# Tuning a minibinder against Cmr5

The starting design is a helical, 94-residue minibinder that lays its second and third helices against Cmr5, a CRISPR type III-B/RAMP module-associated protein from Clostridium.

Target sequence: MDNKSRIIDLNRKRAITSYINLKRFLKDCNINDNNKKRMRSCCRKLPLLIKNNGLLNTLNFIKEKDNGKNEFSYLYSWIEDWLNRIEDDHGGDIIKKLVTLDNSGYYIYTKEAIQISIWYKRHAESMIAEAM

Starting design: SANNADFDEVLGLLAQLKAESDDEEYKEMIELIMEDARKLRLASNGEGGYTPEEHQKLLNAFAYRIKLFKEVSDPDDPLVQRIVEVGERIIAND

Predicted starting complex, target first:
């Protein structure tokens, strides 16, 4: 009846999805203040990490630190889930996907990862207190 | 205080916008804003046992959420415009 919500462009979806994901991380009772501080630091660096080191290297770095229940577990799953939407690969292994792409496909995924990581940086800087 | 009427209005308008929206993540964002508004209202009324530092953190969180809401919502929607106007008044008066 009301058409207000039917026009949500990709950048707005990036903003909303990343906000909700970060909020859920912050509300998780198993996430302590040190986890939050490291998430803030990681999110602030994420766009430059991807740009300077490449998407695949950045994801491998995060996955090596992922222990199943820390900030890196959340961060890796956020990026993986988002990028899997590009070709509707719900539940897919993003690292396996990336190693099969040609240069054109790899750049598409890298650009998208940078775009949503800019939102994670903005949200983290605003939502996570520096002196926690 | 004067802010209680503003809190009633912004919460009512957010509930209306949530009910009119079909996007599940957008609706979840609205609910999170409403949760923060309810907490800020308690702090502003001297209720809920919030320290001055905790009150300031609630205010900062609410301010960011209003800013984000404005950026991701339809700027031509009168309901959105009113939510932003009342929300910004709450921030300025607290």
């Amino acid at each position: 009846m009301d058409n207000k919500s039917r026009i949500i462009d990709l950048n707005r979806k990036r903003a909303i999805t990343s906000y909700i994901n970060l909020k859920r991380f912050l509300k998780d009772c198993n996430i302590n203040d040190n986890n939050k501080k490291r998430m803030r630091s990681c999110c602030r660096k994420l766009p430059l990490l991807i740009k300077n080191n490449g998407l695949l290297n950045t994801l491998n770095f995060i996955k090596e630190k992922d222990n199943g229940k820390n900030e890196f577990s959340y961060l890796y799953s956020w990026i993986e889930d988002w990028l899997n939407r590009i070709e509707d690969d719900h539940g897919g292994d993003i690292i396996k996907k990336l190693v099969t792409l040609d240069n054109s496909g790899y750049y598409i995924y890298t650009k998208e990862a940078i775009q949503i990581s800019i939102w994670y940086k903005r949200h983290a800087e605003s939502m996570i207190a520096e002196a926690m | 205080s004067a802010n209680n009427a503003d809190f009633d209005e912004v919460l009512g308008l957010l509930a209306q916008l949530k009910a009119e929206s079909d996007d599940e993540e957008y609706k979840e964002m609205i609910e999170l804003i409403m949760e923060d508004a309810r907490k800020l209202r308690l702090a502003s009324n001297g209720e809920g046992g919030y320290t001055p530092e905790e009150h300031q953190k609630l205010l900062n969180a609410f301010a960011y959420r209003i800013k984000l809401f404005k950026e991701v919502s339809d700027p031509d929607d009168p309901l959105v415009q009113r939510i932003v106007e009342v929300g910004e008044r709450i921030i300025a008066n607290d």

The binder's Met29, Leu32, Leu68 and Val72 cover a patch around the target's Ile16 and Tyr19, while binder Tyr64 hydrogen-bonds to target His123. Around this center, the binder's Asp23, Glu28, Glu35 and Glu71 form salt bridges with the target's Lys13, Arg24, Lys27 and Arg122, respectively.

All structures here are modeled, so every effect on binding is a prediction, not a measurement. Each candidate is made from, and compared with, the best design so far, called the incumbent. Mutations are always in the binder.

## 1. What does D36T do in helix 2?

Prediction: Computed binding is essentially unchanged. Binder Asp36 only grazes target Lys23, and threonine finds no lasting partner, so the acid seems to contribute little here. The starting design remains the incumbent.

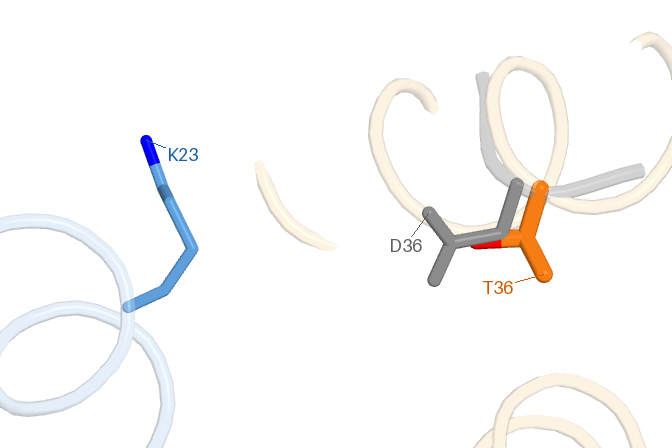
D36T beside target Lys23, with the old side chain gray, the new one orange and target residues blue. Only one of the repeated predictions is pictured each time, with dashes for its possible hydrogen bonds; the text counts only contacts that most of the models share.

## 2. How do D23L and E71M fare together?

Prediction: The candidate ranks far worse. Nonpolar side chains replace the acids that pair with target Lys13 and Arg122, and the binder can no longer be placed reliably. Losing both salt bridges is a plausible cause, though neither mutation is tested alone.

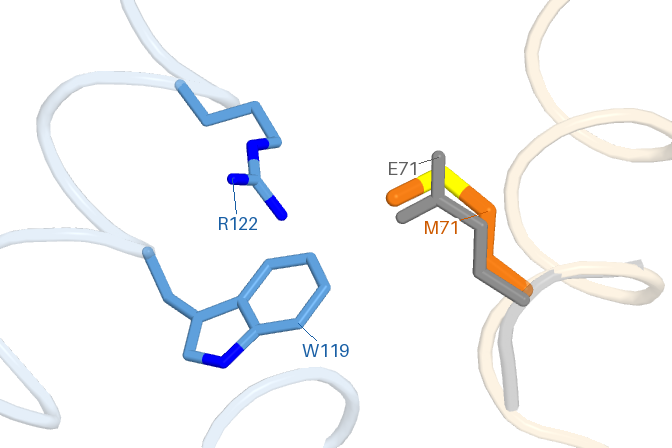
E71M with target Trp119 and Arg122.

## 3. What follows from E20R with E25F?

Prediction: Computed binding drops sharply, and the binder's position becomes uncertain. Its Glu20, in helix 1, has no stable partner at this stage, whereas Glu25, in helix 2, hydrogen-bonds to target Thr17. Phenylalanine cannot keep that bond, and arginine adds positive charge near a basic surface. Either could matter.

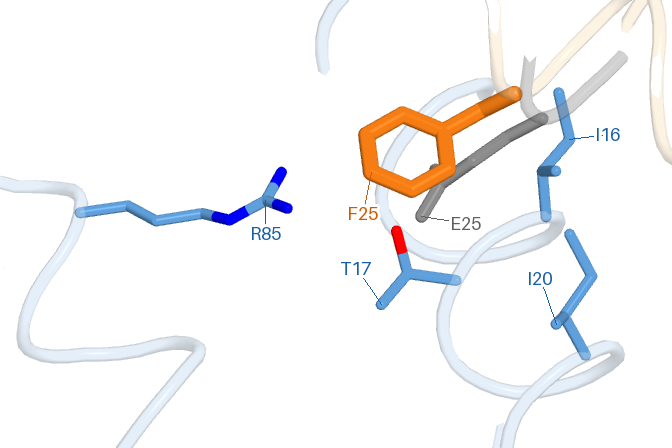
E25F with target Ile16, Thr17, Ile20 and Arg85.

## 4. What is the effect of K67Y in helix 3?

Prediction: The ranking hardly moves, and the incumbent stays. Tyrosine removes a positive charge close to target Arg122 but makes no lasting contact itself. Binder Glu71 also loses its salt bridge to that arginine, which may cancel any relief.

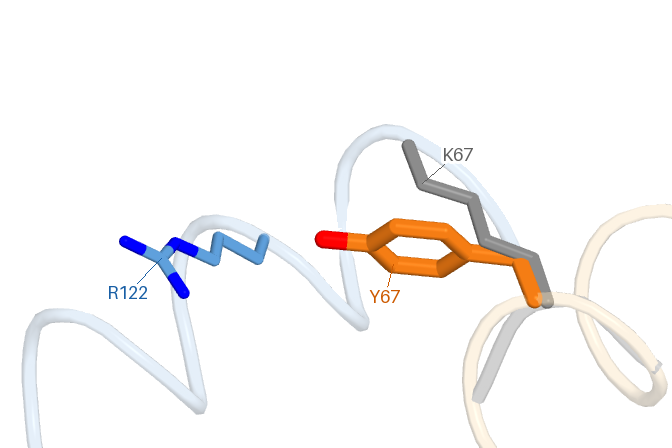
K67Y beside target Arg122.

## 5. How does E28Q compare?

Prediction: Modeled binding stays about level, and the mutation is not kept. Glutamine in helix 2 still leans on target Ile20 but gives up the salt bridge to target Arg24. That bridge may be dispensable, or offset by a new contact between binder Leu17 and target Arg6.

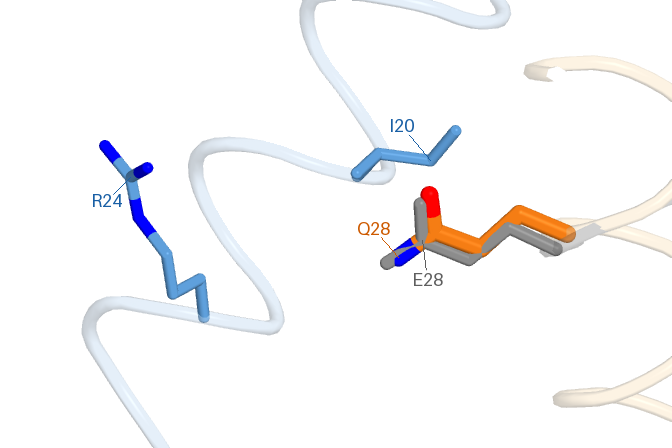
E28Q with target Ile20 and Arg24.

## 6. What happens with L68Y?

Prediction: This mutation is expected to reduce affinity greatly. Binder Leu68, in helix 3, nestles against target Tyr19 and His123, and with tyrosine no dependable binding arrangement emerges. The central site probably cannot accommodate a larger, rigid ring with a polar tip.

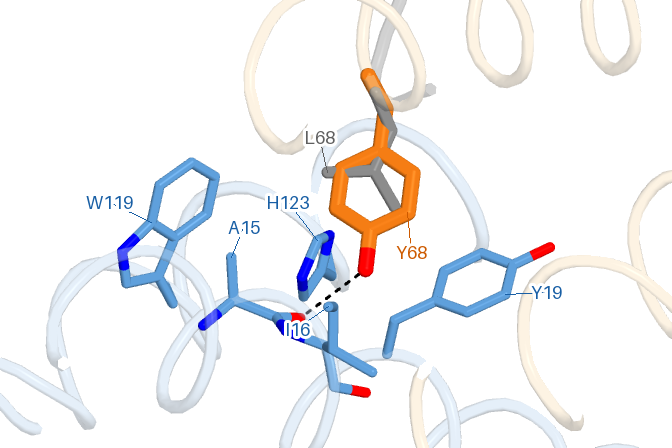
L68Y among target Ala15, Ile16, Tyr19, Trp119 and His123.

## 7. What about L68K with V72D?

Prediction: The pair ranks far below the incumbent. Both original side chains are hydrophobic, with binder Leu68 against target Tyr19 and His123, and binder Val72 against target Ile16. The charged version has no trustworthy placement, likely because burying charges on this patch strips them of water with little in return.

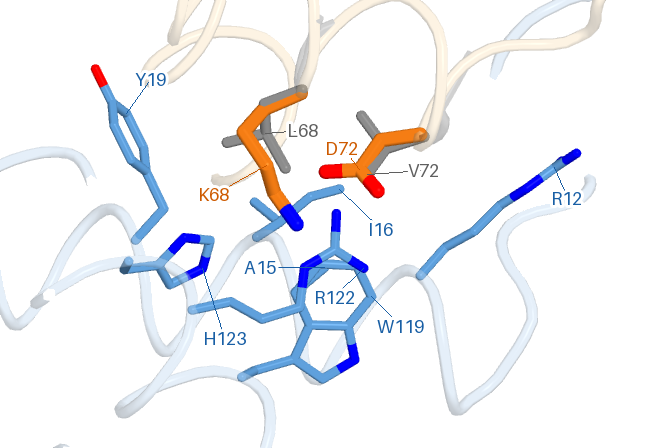
L68K and V72D laid onto the earlier design's pose, near target Arg12, Ile16, Tyr19, Trp119 and His123.

## 8. Where do L32F and E53K leave the design?

Prediction: Computed binding goes up, and this candidate becomes the incumbent. In helix 2, binder Leu32 touches target Tyr19 and Lys23; phenylalanine keeps both and also reaches target Ile20 and Lys27. Its broad ring plausibly suits the isoleucine and the hydrocarbon stems of the lysines. Position 53, in helix 3, has no persistent contact before or after, but the gain can be assigned only to the pair.

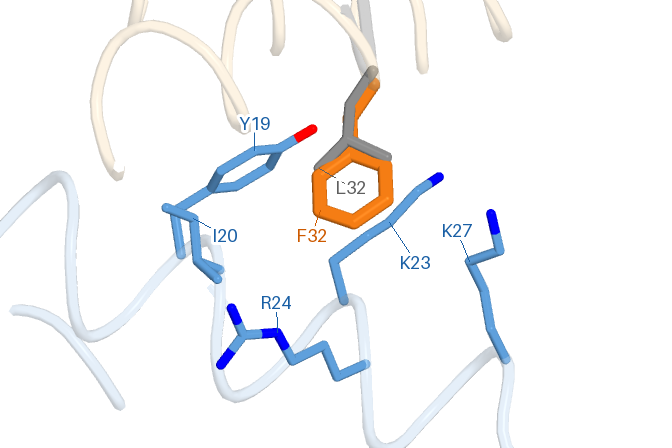
L32F with target Tyr19, Ile20, Lys23, Arg24 and Lys27.

## 9. What does K39A change?

Prediction: The candidate ranks worse. Neither lysine nor alanine at this helix 2 position is in sustained contact with the target, so the contacts do not explain the loss.

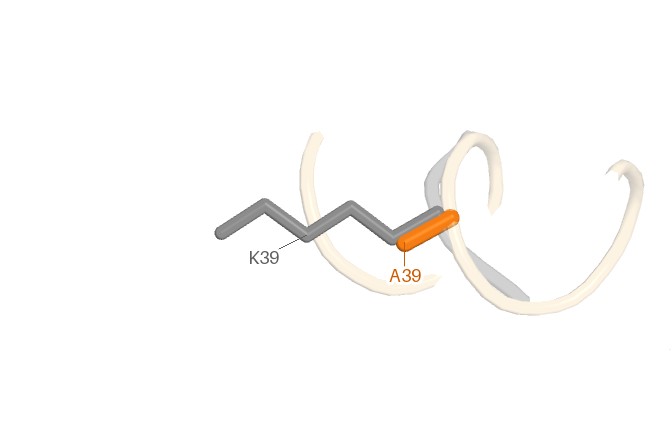
K39A, with no target residue close enough to draw.

## 10. How does D22E with L59H rank?

Prediction: It roughly ties with the incumbent, which stays. The longer acid at loop position 22 reaches target Asp2, adding contact but bringing two negative charges together, and these effects may cancel. Position 59, in helix 3, does not engage the target with either side chain.

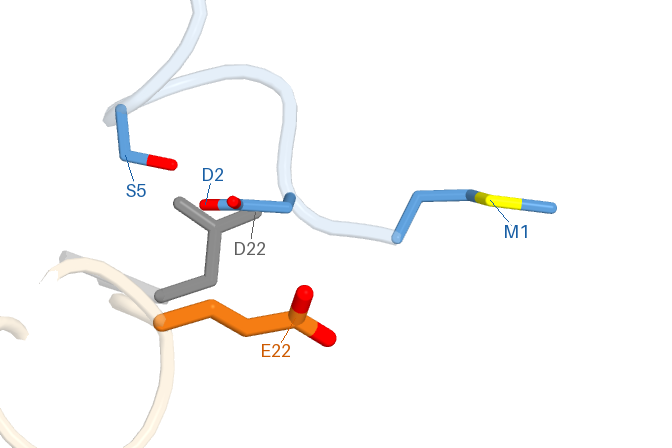
D22E near target Met1, Asp2 and Ser5.

## 11. What comes of E25I?

Prediction: Modeled binding is strongly reduced. In the incumbent, Glu25 hydrogen-bonds to target Thr17 and forms a salt bridge with target Arg85. Isoleucine trades both for nonpolar contact with target Ile16. Consistent with the candidate containing E25F, this suggests that hydrophobic bulk cannot replace these polar interactions.

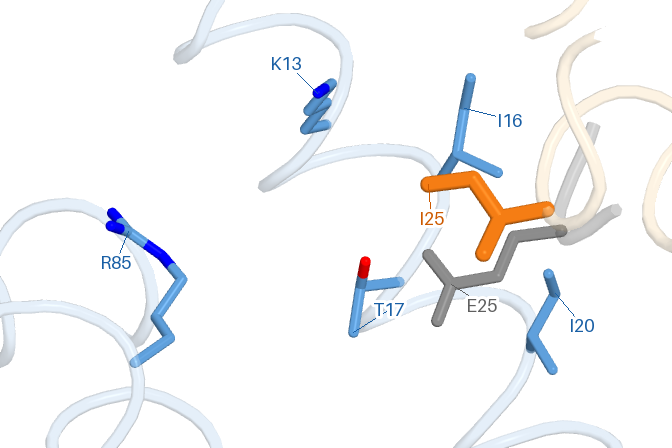
E25I with target Lys13, Ile16, Thr17, Ile20 and Arg85.

## 12. How do I33V and E47L affect binding?

Prediction: Computed binding goes down. Position 33 in helix 2 and position 47 in a loop lack stable target contacts both before and after. An effect on the binder's own fold is possible, but the interface offers no explanation.

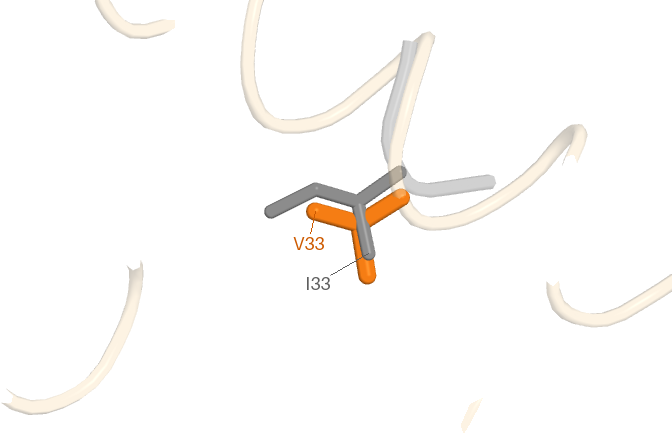
I33V, with no target residue near enough to show.

## 13. What results from V72A?

Prediction: A large loss of affinity is expected. Alanine at the end of helix 3 still touches target Ile16, but presumably covers it less fully than branched valine does. Binder Glu25 also loses its salt bridge to target Arg85, and a new backbone hydrogen bond between binder Ser73 and target Arg12 apparently fails to compensate.

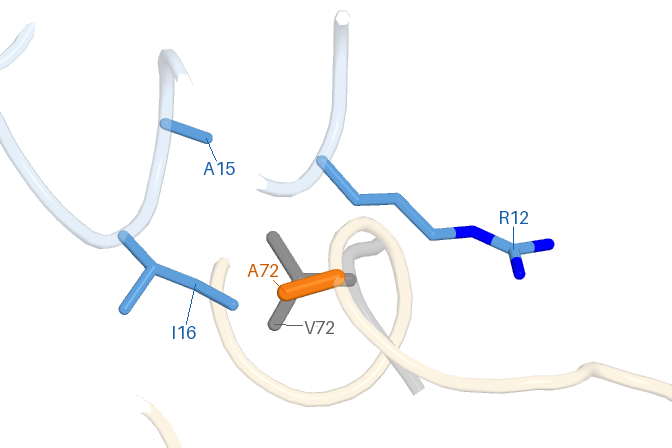
V72A with target Arg12, Ala15 and Ile16.

## 14. What does R65A do in helix 3?

Prediction: Modeled binding is greatly improved, and R65A joins L32F and E53K in the incumbent. Binder Arg65 rests on target Tyr19 and hydrogen-bonds to it, but also holds a positive charge near target Lys23. Alanine only brushes that tyrosine.

The neighbors adjust too: binder Tyr64 meets target Tyr19, binder Met29 gains contact with target Ile16, and binder Phe32 exchanges target Tyr19 for Arg24. Less repulsion and a closer fit probably outweigh the lost hydrogen bond.

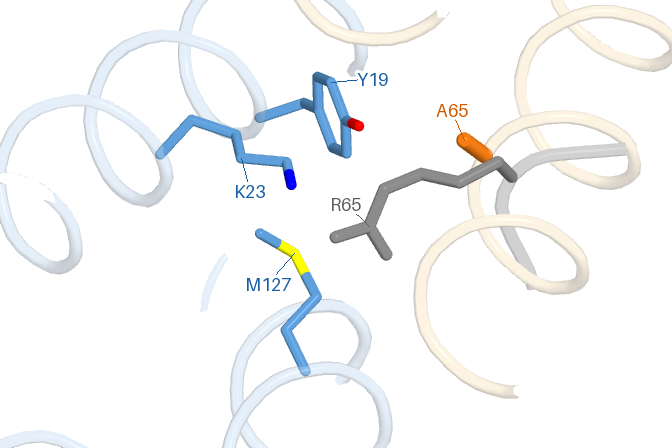
R65A with target Tyr19, Lys23 and Met127.

## 15. What happens when V72Y accompanies S73W?

Prediction: The ranking is about the same, and neither mutation is kept. Binder Tyr72 turns from valine's site on target Arg12 and Ile16 toward Trp119 and Arg122, while making a backbone hydrogen bond to target Arg12. In the adjoining loop, binder Trp73 covers the vacated site, which serine scarcely reaches. That handover may explain the tolerance, even as binder Glu71 loses its bridge to target Arg122.

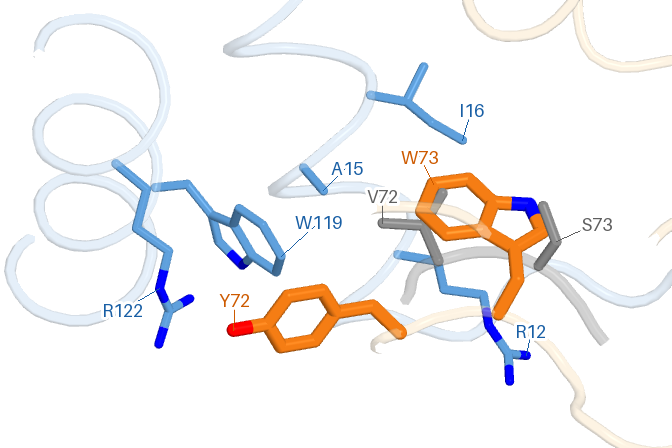
V72Y and S73W, with the old binder laid onto the new pose, near target Arg12, Ile16, Trp119 and Arg122.

## 16. How does L79R fare in helix 4?

Prediction: Computed binding holds roughly steady, leaving the incumbent in place. Neither side chain settles against the target. Contacts from binder Tyr26 to target Ile8 and from binder Asp77 to target Arg6 disappear at little apparent cost.

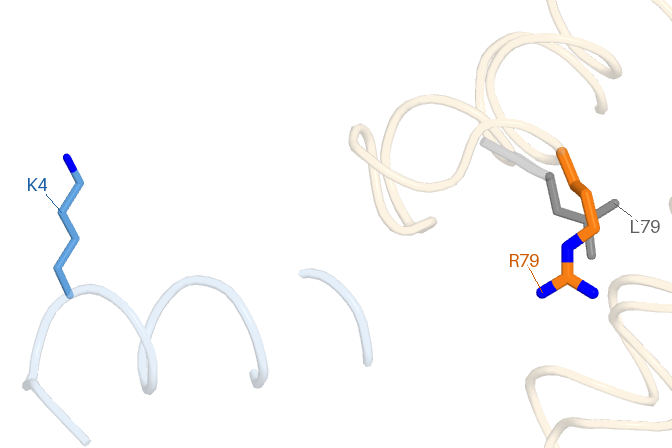
L79R near target Lys4.

## 17. What is the effect of K67P with S73T?

Prediction: No clear change in affinity is expected, and the incumbent stands. Proline removes the positive charge beside target Arg122, while threonine, like serine, only skims target Arg12. Binder Tyr64 loses touch with target Tyr19. As with K67Y, removing this charge brings no net gain.

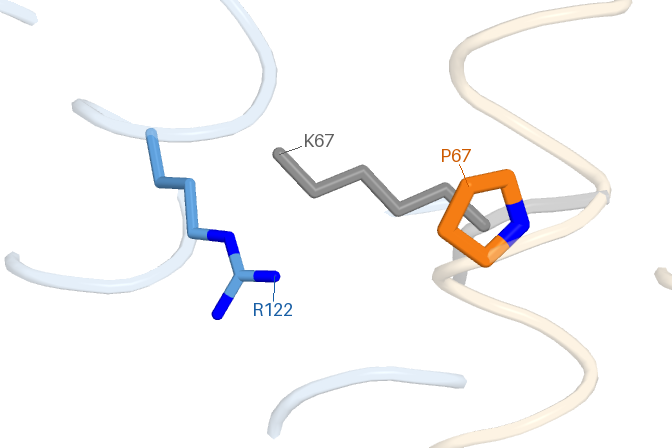
K67P beside target Arg122.

## 18. How do E20W and D77Y compare with the incumbent?

Prediction: The candidate ranks about equally and is not adopted. The incumbent's Glu20, in helix 1, and Asp77, in a loop, both form salt bridges with target Arg6, and neither aromatic replacement holds a contact. These peripheral bridges seem to add little, perhaps because water competes for them.

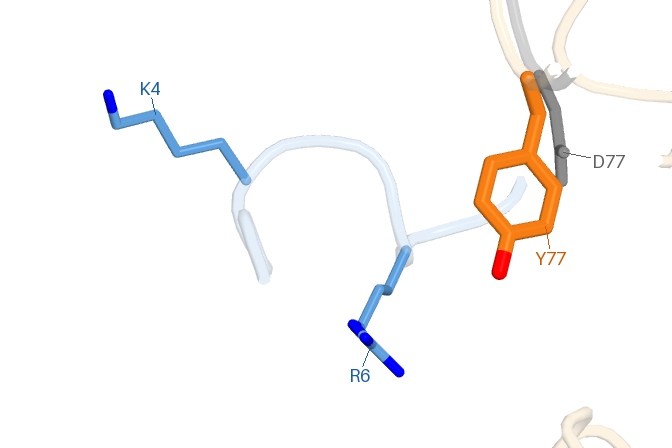
D77Y with target Lys4 and Arg6.

## Which design ranks best overall?

Candidate 14, carrying L32F, E53K and R65A, ranks far better than the starting design, and its interface is predicted with confidence.

Final design: SANNADFDEVLGLLAQLKAESDDEEYKEMIEFIMEDARKLRLASNGEGGYTPKEHQKLLNAFAYAIKLFKEVSDPDDPLVQRIVEVGERIIAND

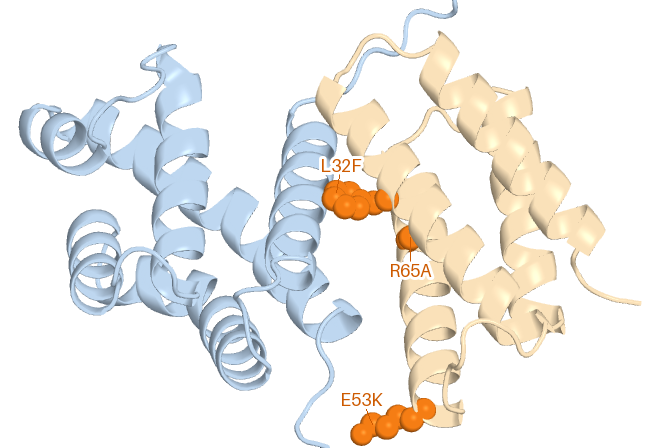
The whole final complex, with the target pale blue, the binder pale orange and the side chains changed by L32F, E53K and R65A as orange spheres.

## What does this target want from a binder?

The predictions favor a well-fitted hydrophobic center, with binder Met29, Tyr64, Leu68 and Val72 covering target Ile16, Tyr19 and His123. They prefer leucine to tyrosine at 68 and valine to alanine at 72, although tyrosine at 72 is tolerated alongside tryptophan at 73. The clearest single gain comes from small, neutral alanine at 65, near target Tyr19 and Lys23. Phenylalanine at 32 also appears favorable, but it shares credit with binder Lys53, which touches target Met132 in the final model.

Around that center, the predictions favor acids facing the target's basic side chains. Binder Glu25 has the strongest case, pairing with target Thr17 and Arg85, and the binder's Asp23 and Glu71 are costly to replace together. The acids at 20, 28, 36 and 77 look more forgiving, as does the lysine at 67.

The changes to avoid, by these predictions, are charging positions 68 and 72 together, putting a hydrophobic residue at 25 and restoring the long, positive side chain at 65. Positions outside the interface also deserve care, since K39A and the I33V and E47L pair both reduce computed binding.